# Shaping an antibody against a PqqD family protein

Our target was a PqqD family protein from Bacteroidales. The site spanned a helical face and neighbouring strands, mixing charged and hydrophobic side chains.

Here is the target: MKIDNNYKLRDIAGECIVVNQGTEQVSMTRIISLNESARTLYEALQGKDFETEDAAKVLVDTYQISQEQALTDAAKWISGLQKCGIIE

And here is the starting antibody Fv: VH: QVQLVQSGAEVKKPGSSVKVSCKASGGTFYDARISWVRQAPGQGLEYLGYIGTLRGTTRYNQKFKGRVTITADKSTSTAYMELSSLRSEDTAVYYCARNGDFYEYYTPFAYWGQGTMVTVSS VL: DVVMTQSPLSLPVTLGQPASISCRSSQSLELLPGYYNLYWFQQRPGQSPRRLIYKASNRSSGVPDRFSGSGSGTDFTLKISRVEAEDVGVYYCMQSREFPYTFGQGTKLEIK

In silico complex, binder last:
């Protein structure tokens, strides 16, 4: 799976926001704010083909959480961004 | 499926301190924002501050001027709020609240604890 | 601090009729064009607050579609299209555009 290249991260008013670069419209229906771990996943995996296990490894290596917690969180992160069309 | 369970009611004397706990289950506690809000009897809601659990970064409403300390213990998935130098005006229900999970990140107060009544009386 | 002003403060409503609650901020809550750091909460008698609306117009999970939020800049509205008995309680707006986060005074909705 991949992150769609049209979506970029922006820091706005202290929030990390995923923004669709392919539209000139300033009003957007899909505004996603990322916490720090979700941003870390986005930055590590953008531009790559990846599976859930790759995302889980990023979390384990970065935050020293259990493999079980990392797989659960990676799956939720992927599912959330797939529902918004950000991960294809 | 995030749940926040707070510690029980407390009765305190003026000048003492109180520490309220907020145990989280479900969600990603290692990278959460836990906020504390109070409500005096018959009054509205008042924001105290937050902790980001990943780095322990805190931010406090300056109105409380160093009387509030917010902490978190990742090993027990529990946040704490301590209010020192208690006054009768601090009598309130104290709530913890957590930001949304995943694509609701940084959206405040998605989940609320049941509240903890703190009564300050001599 | 950003001041949040609600009106009305008391709102008696007949069952099945619409209700509307206004919230005004002392400064713009705009995060991005079309997106505002404005939130609505419901507090039923004896219960914790429950988030209804985030980012001015988005319903939280499990919130009935009779609740809707709208507005921009400094002026925001919560609407209930058909008031039901379980809608009794106090409604608060809140901003998170500037720290500290601040709430409106609350609007008490009652069935008359």
């Amino acid at each position: 799976m991949k992150i769609d290249n049209n979506y970029k991260l922006r820091d706005i008013a202290g929030e990390c926001i995923v923004v669709n670069q392919g539209t000139e419209q300033v009003s957007m229906t899909r505004i996603i704010s990322l916490n720090e771990s979700a941003r870390t996943l986005y930055e590590a995996l953008q531009g790559k083909d990846f599976e859930t296990e790759d995302a889980a490894k990023v979390l384990v290596d970065t935050y020293q959480i259990s493999q079980e917690q990392a797989l659960t969180d990676a799956a939720k992160w992927i599912s959330g961004l797939q529902k918004c069309g950000i991960i294809e | 499926q995030v749940q926040l369970v707070q510690s029980g009611a407390e009765v305190k004397k003026p000048g003492s301190s109180v520490k309220v706990s907020c145990k989280a289950s479900g969600g990603t506690f290692y990278d959460a924002r836990i906020s504390w809000v109070r409500q005096a009897p018959g009054q509205g809601l008042e924001y105290l501050g937050y902790i980001g659990t990943l780095r322990g970064t805190t931010r406090y409403n300056q109105k409380f001027k160093g009387r509030v300390t917010i902490t978190a213990d990742k090993s027990t998935s529990t946040a704490y709020m301590e209010l020192s130098s208690l006054r009768s005006e601090d009598t309130a229900v104290y709530y913890c609240a957590r930001n949304g999970d995943f694509y609701e990140y940084y959206t405040p107060f998605a989940y609320w604890g049941q509240g903890t009544m703190v009564t300050v009386s001599s | 601090d950003v001041v949040m002003t609600q009106s009305p403060l008391s709102l008696p409503v007949t069952l099945g009729q619409p209700a509307s609650i206004s919230c005004r901020s002392s400064q713009s809550l705009e995060l991005l064009p079309g997106y505002y750091n404005l939130y609505w909460f419901q507090q039923r008698p004896g219960q914790s607050p429950r988030r209804l609306i985030y980012k001015a117009s988005n319903r939280s999970s499990g919130v009935p579609d009779r609740f809707s939020g709208s507005g921009s800049g400094t002026d925001f509205t919560l609407k209930i299209s058909r008031v039901e008995a379980e809608d009794v309680g106090v409604y608060y707006c809140m901003q998170s555009r500037e720290f500290p986060y601040t709430f409106g005074q609350g609007t008490k909705l009652e069935i008359k």

Every structure and binding outcome you will meet was computed, and none was measured. H: and L: mark the antibody's heavy and light chains, target residues have no prefix, and numbering runs sequentially along each chain. Each mutant was compared with the best design so far, which we'll call the template.

## 1. H:T28->S, H:Y105->F and H:Y106->H

This mutant was predicted to bind better than the starting design, and became the template. H:S28 hydrogen-bonded to D73, where threonine had only rested. In the third heavy-chain loop, H:F105 left S33, L34 and N35 for I32, while H:H106 gave up E15 and picked up L34. Since the mutations arrived together, we cannot divide the credit.

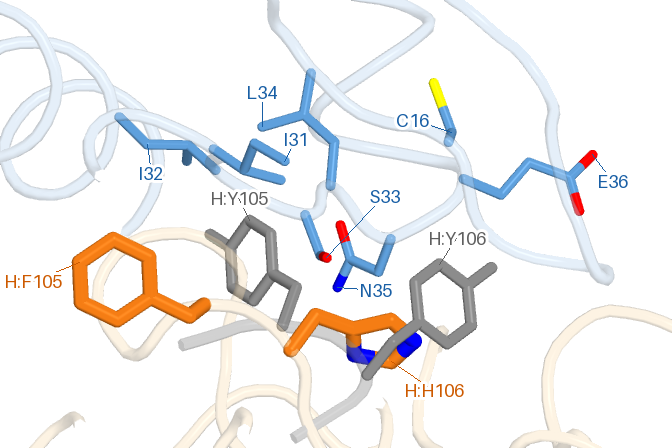
H:Y105->F and H:Y106->H near I32, S33, L34 and N35, with old side chains gray, new ones orange and target residues blue. Only one of the repeated predictions is pictured each time, with dashes for its possible hydrogen bonds; the description keeps to bonds found in a majority of the models.

## 2. H:L54->K, L:L32->V and L:G34->L

When these mutations entered the template, predicted binding declined. H:K54 added a salt bridge to E36 and a hydrogen bond to Y63, and L:L34 reached M28. But the shorter L:V32 lost I31, and L:Y35 lost its bond to the M28 backbone. Those losses may have outweighed the gains.

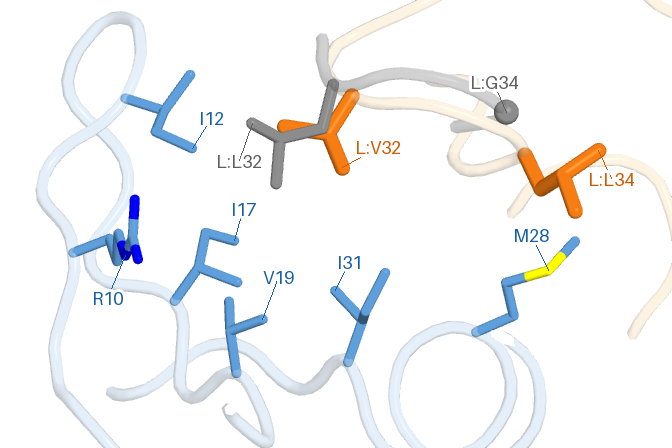
L:L32->V and L:G34->L beside I12, M28 and I31.

## 3. H:L54->Y, H:R55->N and L:L32->Q

We next had these three mutations, and what followed was weaker modelled binding. H:Y54 kept leucine's partners, but H:N55 gave up the E36 salt bridge, and polar L:Q32 only grazed I12 and I31, where leucine had nestled. Charge pairing and hydrophobic contact both plausibly suffered.

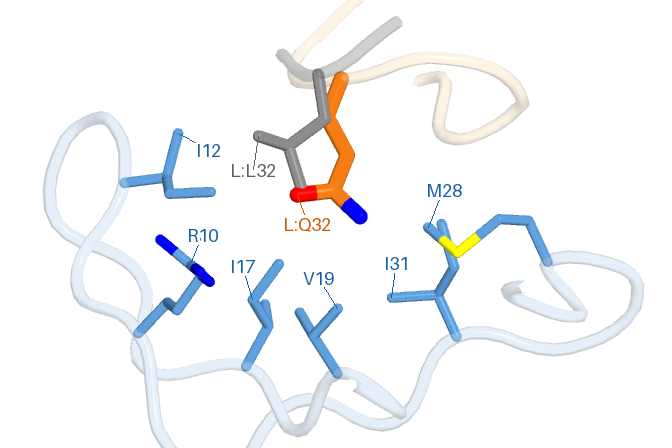
L:L32->Q among I12, I17, V19 and I31.

## 4. H:L54->H, H:F102->H and H:F105->S

Carrying these mutations, the antibody was predicted to be a weaker binder than the template. H:H54 stayed against E36 and Y63. However, H:H102 lost phenylalanine's snug fit against A38, K76 and W77, and H:S105 scarcely reached I32. Polar side chains seemed poor substitutes for those hydrophobic rings.

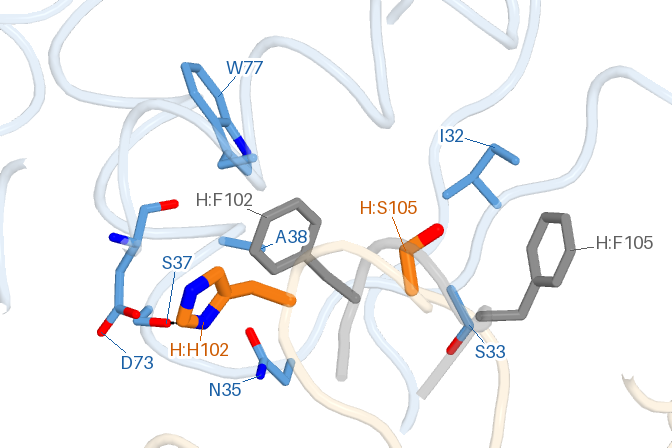
H:F102->H and H:F105->S with I32, A38, D73 and W77.

## 5. H:D31->R, H:L54->K and L:G34->W

This mutant was expected to bind far worse. It could not be placed reliably on the target, so no new contacts explain the result. H:D31 had hydrogen-bonded to S37 and to the backbone of E36 and S37, at the start of a helix. Such spots generally welcome a negative charge, making arginine a reasonable suspect.

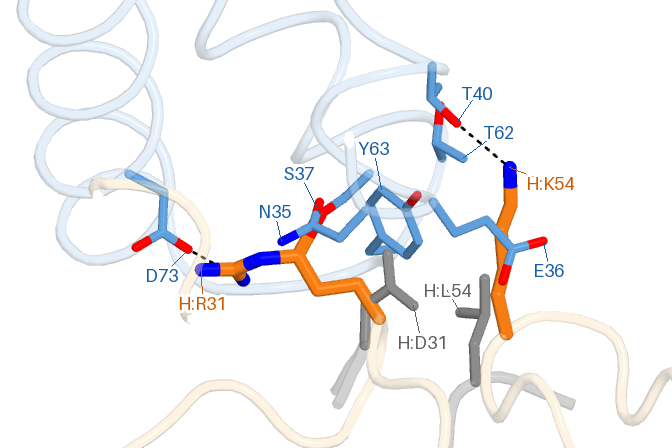
H:D31->R and H:L54->K with N35, E36, S37 and Y63.

## 6. H:Y103->D

With H:Y103->D introduced, computed binding improved, giving us a new template. Tyrosine had lain against G80, whereas aspartate lay against K76. An acid presumably suited that positive neighbour, although it formed no salt bridge. Elsewhere, H:H106 gained a hydrogen bond to N35, and the H:G27 backbone gained one to Q69.

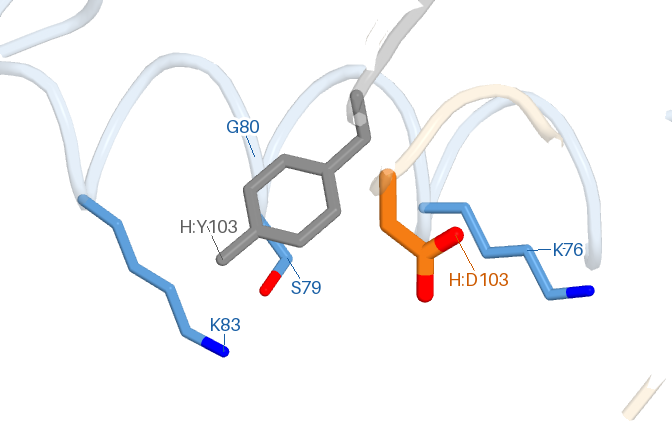
H:Y103->D near K76, S79, G80 and K83.

## 7. H:D31->S, H:D103->G and L:R97->G

These side chains were trimmed, and the predicted consequence was a large impairment. H:S31 still bonded to N35 and S37, but lost aspartate's hold on the helix backbone. H:G103 hardly met K76, and L:G97 gave up a faint contact with A13. The missing aspartates look the likelier cause, though neither was removed alone.

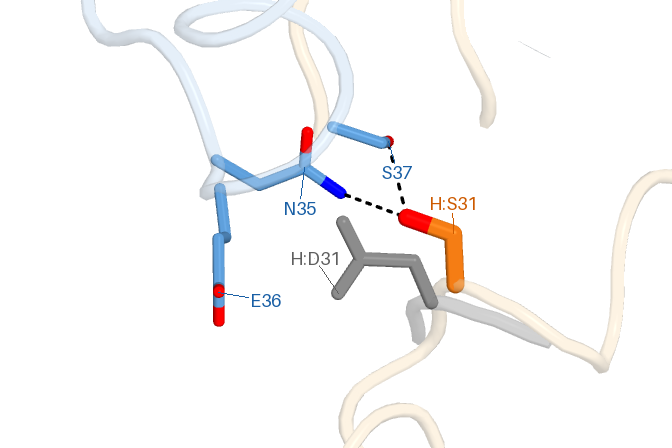
H:D31->S beside N35, E36 and S37.

## 8. L:L31->K

Carrying L:L31->K, the antibody was predicted to bind about as well as the template, which stayed in place. Lysine traded contact with I12 for a salt bridge to E15 and a hydrogen bond to the A13 backbone. Meanwhile, L:N37 lost its bond to E15 and L:Y35 its bond to S33, so gains and losses perhaps cancelled.

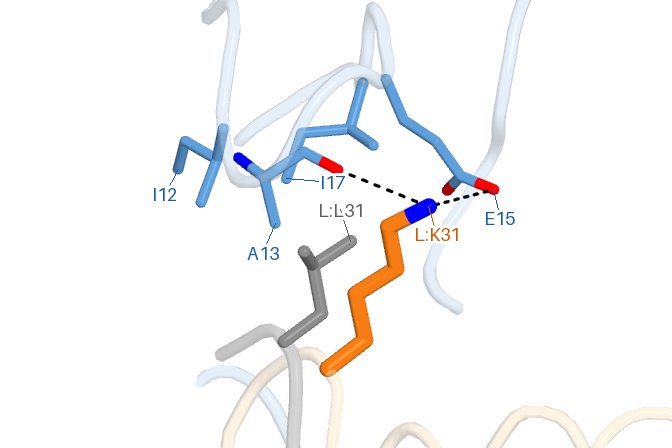
L:L31->K with I12, A13, E15 and I17.

## 9. H:S28->T, H:D103->I and H:H106->F

This mutant bound far worse in the prediction. H:T28, like serine, only brushed Q69 and D73. H:I103 left K76 for W77, G80 and L81, while H:F106 could not keep histidine's hydrogen bond to N35. H:F105 also lost I32. The added hydrophobic contact apparently did not repay these losses.

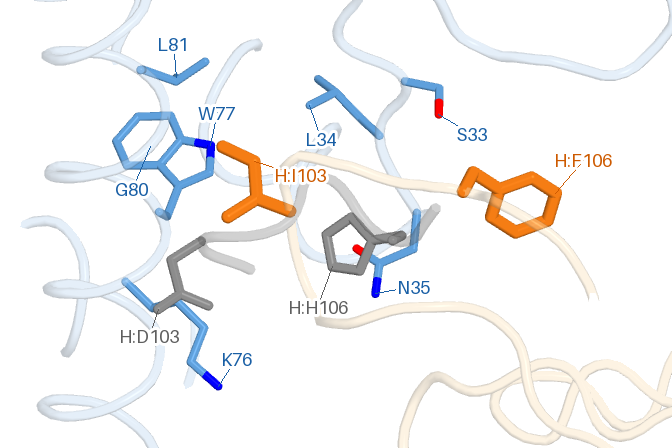
H:H106->F and H:D103->I near N35, K76, W77 and L81.

## 10. H:G52->I, L:L31->K and L:Y35->N

When these mutations went in, modelled binding improved, and all were carried forward. L:K31 again paired with E15. L:N35 gave up tyrosine's bonds to E15 and S33 and bonded to the I31 backbone, while L:L32 and L:P33 settled against I31. H:I52, like glycine, made no lasting target contact. Recall that the lysine alone made little difference, so the gain probably needed at least one of its companions.

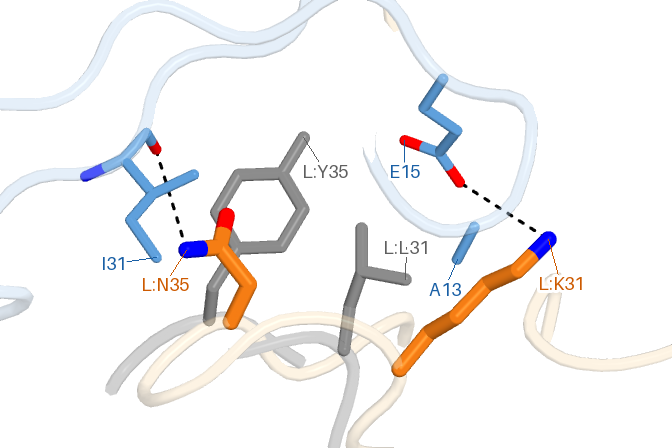
L:Y35->N and L:L31->K with A13, E15 and I31, the old binder superimposed on the new pose.

## 11. H:F102->S

Here the only mutation was H:F102->S, and a large drop in predicted binding followed. Phenylalanine had fitted among S37, A38, D73, K76 and W77, whereas serine kept only W77. The antibody shifted on the target, and H:D103 lost K76. We can infer that the ring anchored this loop between the helices.

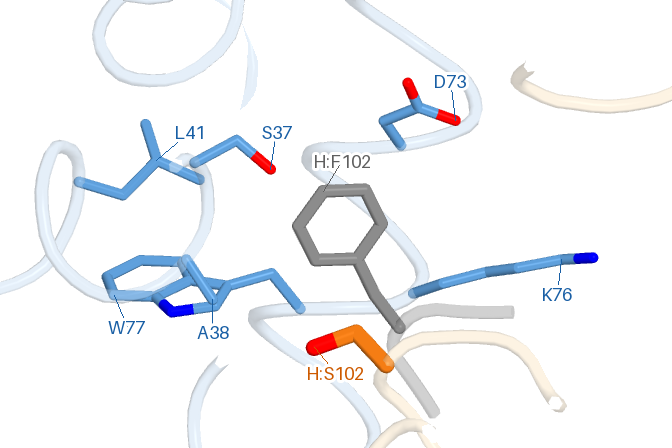
H:F102->S among S37, A38, D73, K76 and W77.

## 12. H:F102->I

With H:F102->I, the antibody was expected to be a weaker binder than the template. Isoleucine kept W77 but turned toward L34 and L81, and the loop's contacts from H:D103 to K76 and H:F105 to G80 fell away. Hydrophobicity alone seemed insufficient without the ring's broad, flat shape.

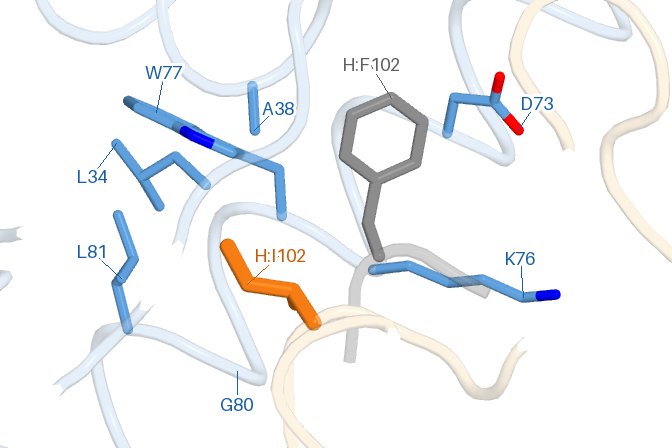
H:F102->I with L34, K76, W77 and L81.

## 13. H:S28->T

The H:S28->T mutant was predicted to bind about equally well, so the template kept serine. Threonine exchanged contact with Q69 for a hydrogen bond to D73. Either small hydroxyl side chain appeared acceptable here.

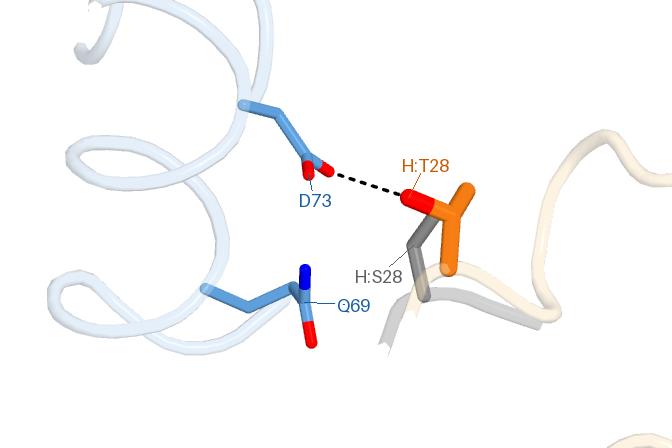
H:S28->T beside Q69 and D73.

## 14. H:D103->Y, H:H106->Y and L:N35->Y

When these original tyrosines returned to the template, computed binding declined steeply. H:Y103 left K76 for S79 and K83. H:Y106 touched N35 without hydrogen-bonding to it, and L:Y35 bonded to E15 in place of the I31 backbone. The antibody shifted, and H:F102 lost S37 and A38, suggesting that the combined bulk had unseated it.

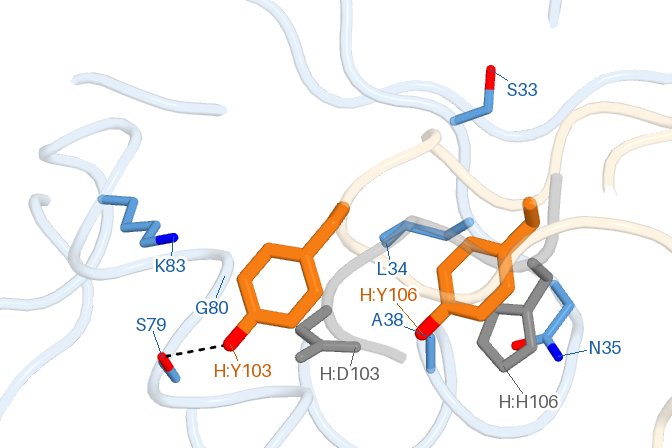
H:H106->Y and H:D103->Y near L34, N35, A38, S79 and K83.

## 15. H:D101->Y

The template was changed by H:D101->Y, and predicted binding was impaired. Tyrosine still touched K76 but could not replace aspartate's salt bridge. Next door, H:F102 moved from S37, D73 and K76 toward I32 and L34. The charge pair may therefore also have helped position that ring.

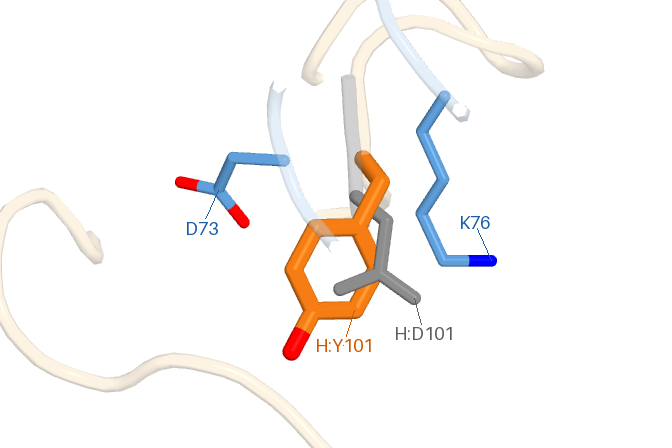
H:D101->Y beside D73 and K76.

## What the target asked of a binder

The best design overall was mutant 10, predicted to bind far better than the start, with a confidently modelled interface. It carried H:T28->S, H:G52->I, H:Y103->D, H:Y105->F, H:Y106->H, L:L31->K and L:Y35->N.

Here is its sequence: VH: QVQLVQSGAEVKKPGSSVKVSCKASGGSFYDARISWVRQAPGQGLEYLGYIITLRGTTRYNQKFKGRVTITADKSTSTAYMELSSLRSEDTAVYYCARNGDFDEFHTPFAYWGQGTMVTVSS VL: DVVMTQSPLSLPVTLGQPASISCRSSQSLEKLPGNYNLYWFQQRPGQSPRRLIYKASNRSSGVPDRFSGSGSGTDFTLKISRVEAEDVGVYYCMQSREFPYTFGQGTKLEIK

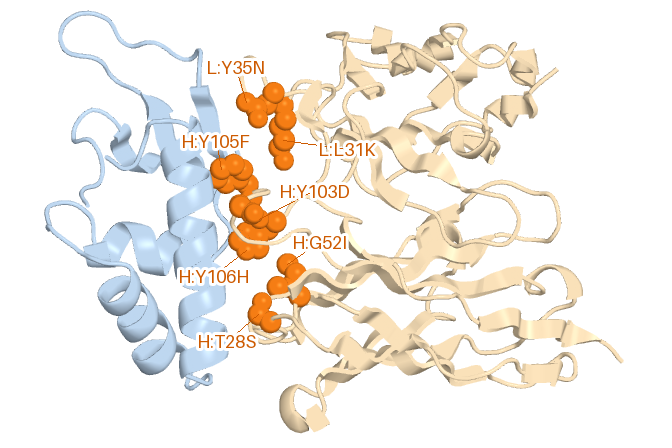
The whole final complex, with the target pale blue, the binder pale orange and side chains that differ from the start as orange spheres.

So what should you take away? The clearest lessons came from single mutations in the third heavy-chain loop. The predictions favored phenylalanine at H:102, seated against A38 and W77, flanked by aspartates at H:101 and H:103 that faced K76.

The remaining preferences rested on grouped mutations, so hold them more loosely. The predictions favored aspartate at H:31 by the helix start at S37, arginine at H:55 opposite E36, and hydrophobic side chains at H:105 and L:32 against I32 and I31, respectively. They also favored compact hydrogen-bonding residues, with histidine at H:106 for N35 and asparagine at L:35 for the I31 backbone.

They argued against replacing the H:F102 ring, removing those aspartates, or crowding the polar positions with bulky rings. A new salt bridge or hydrophobic contact was no guarantee of better predicted binding, so always check what its neighbours gave up.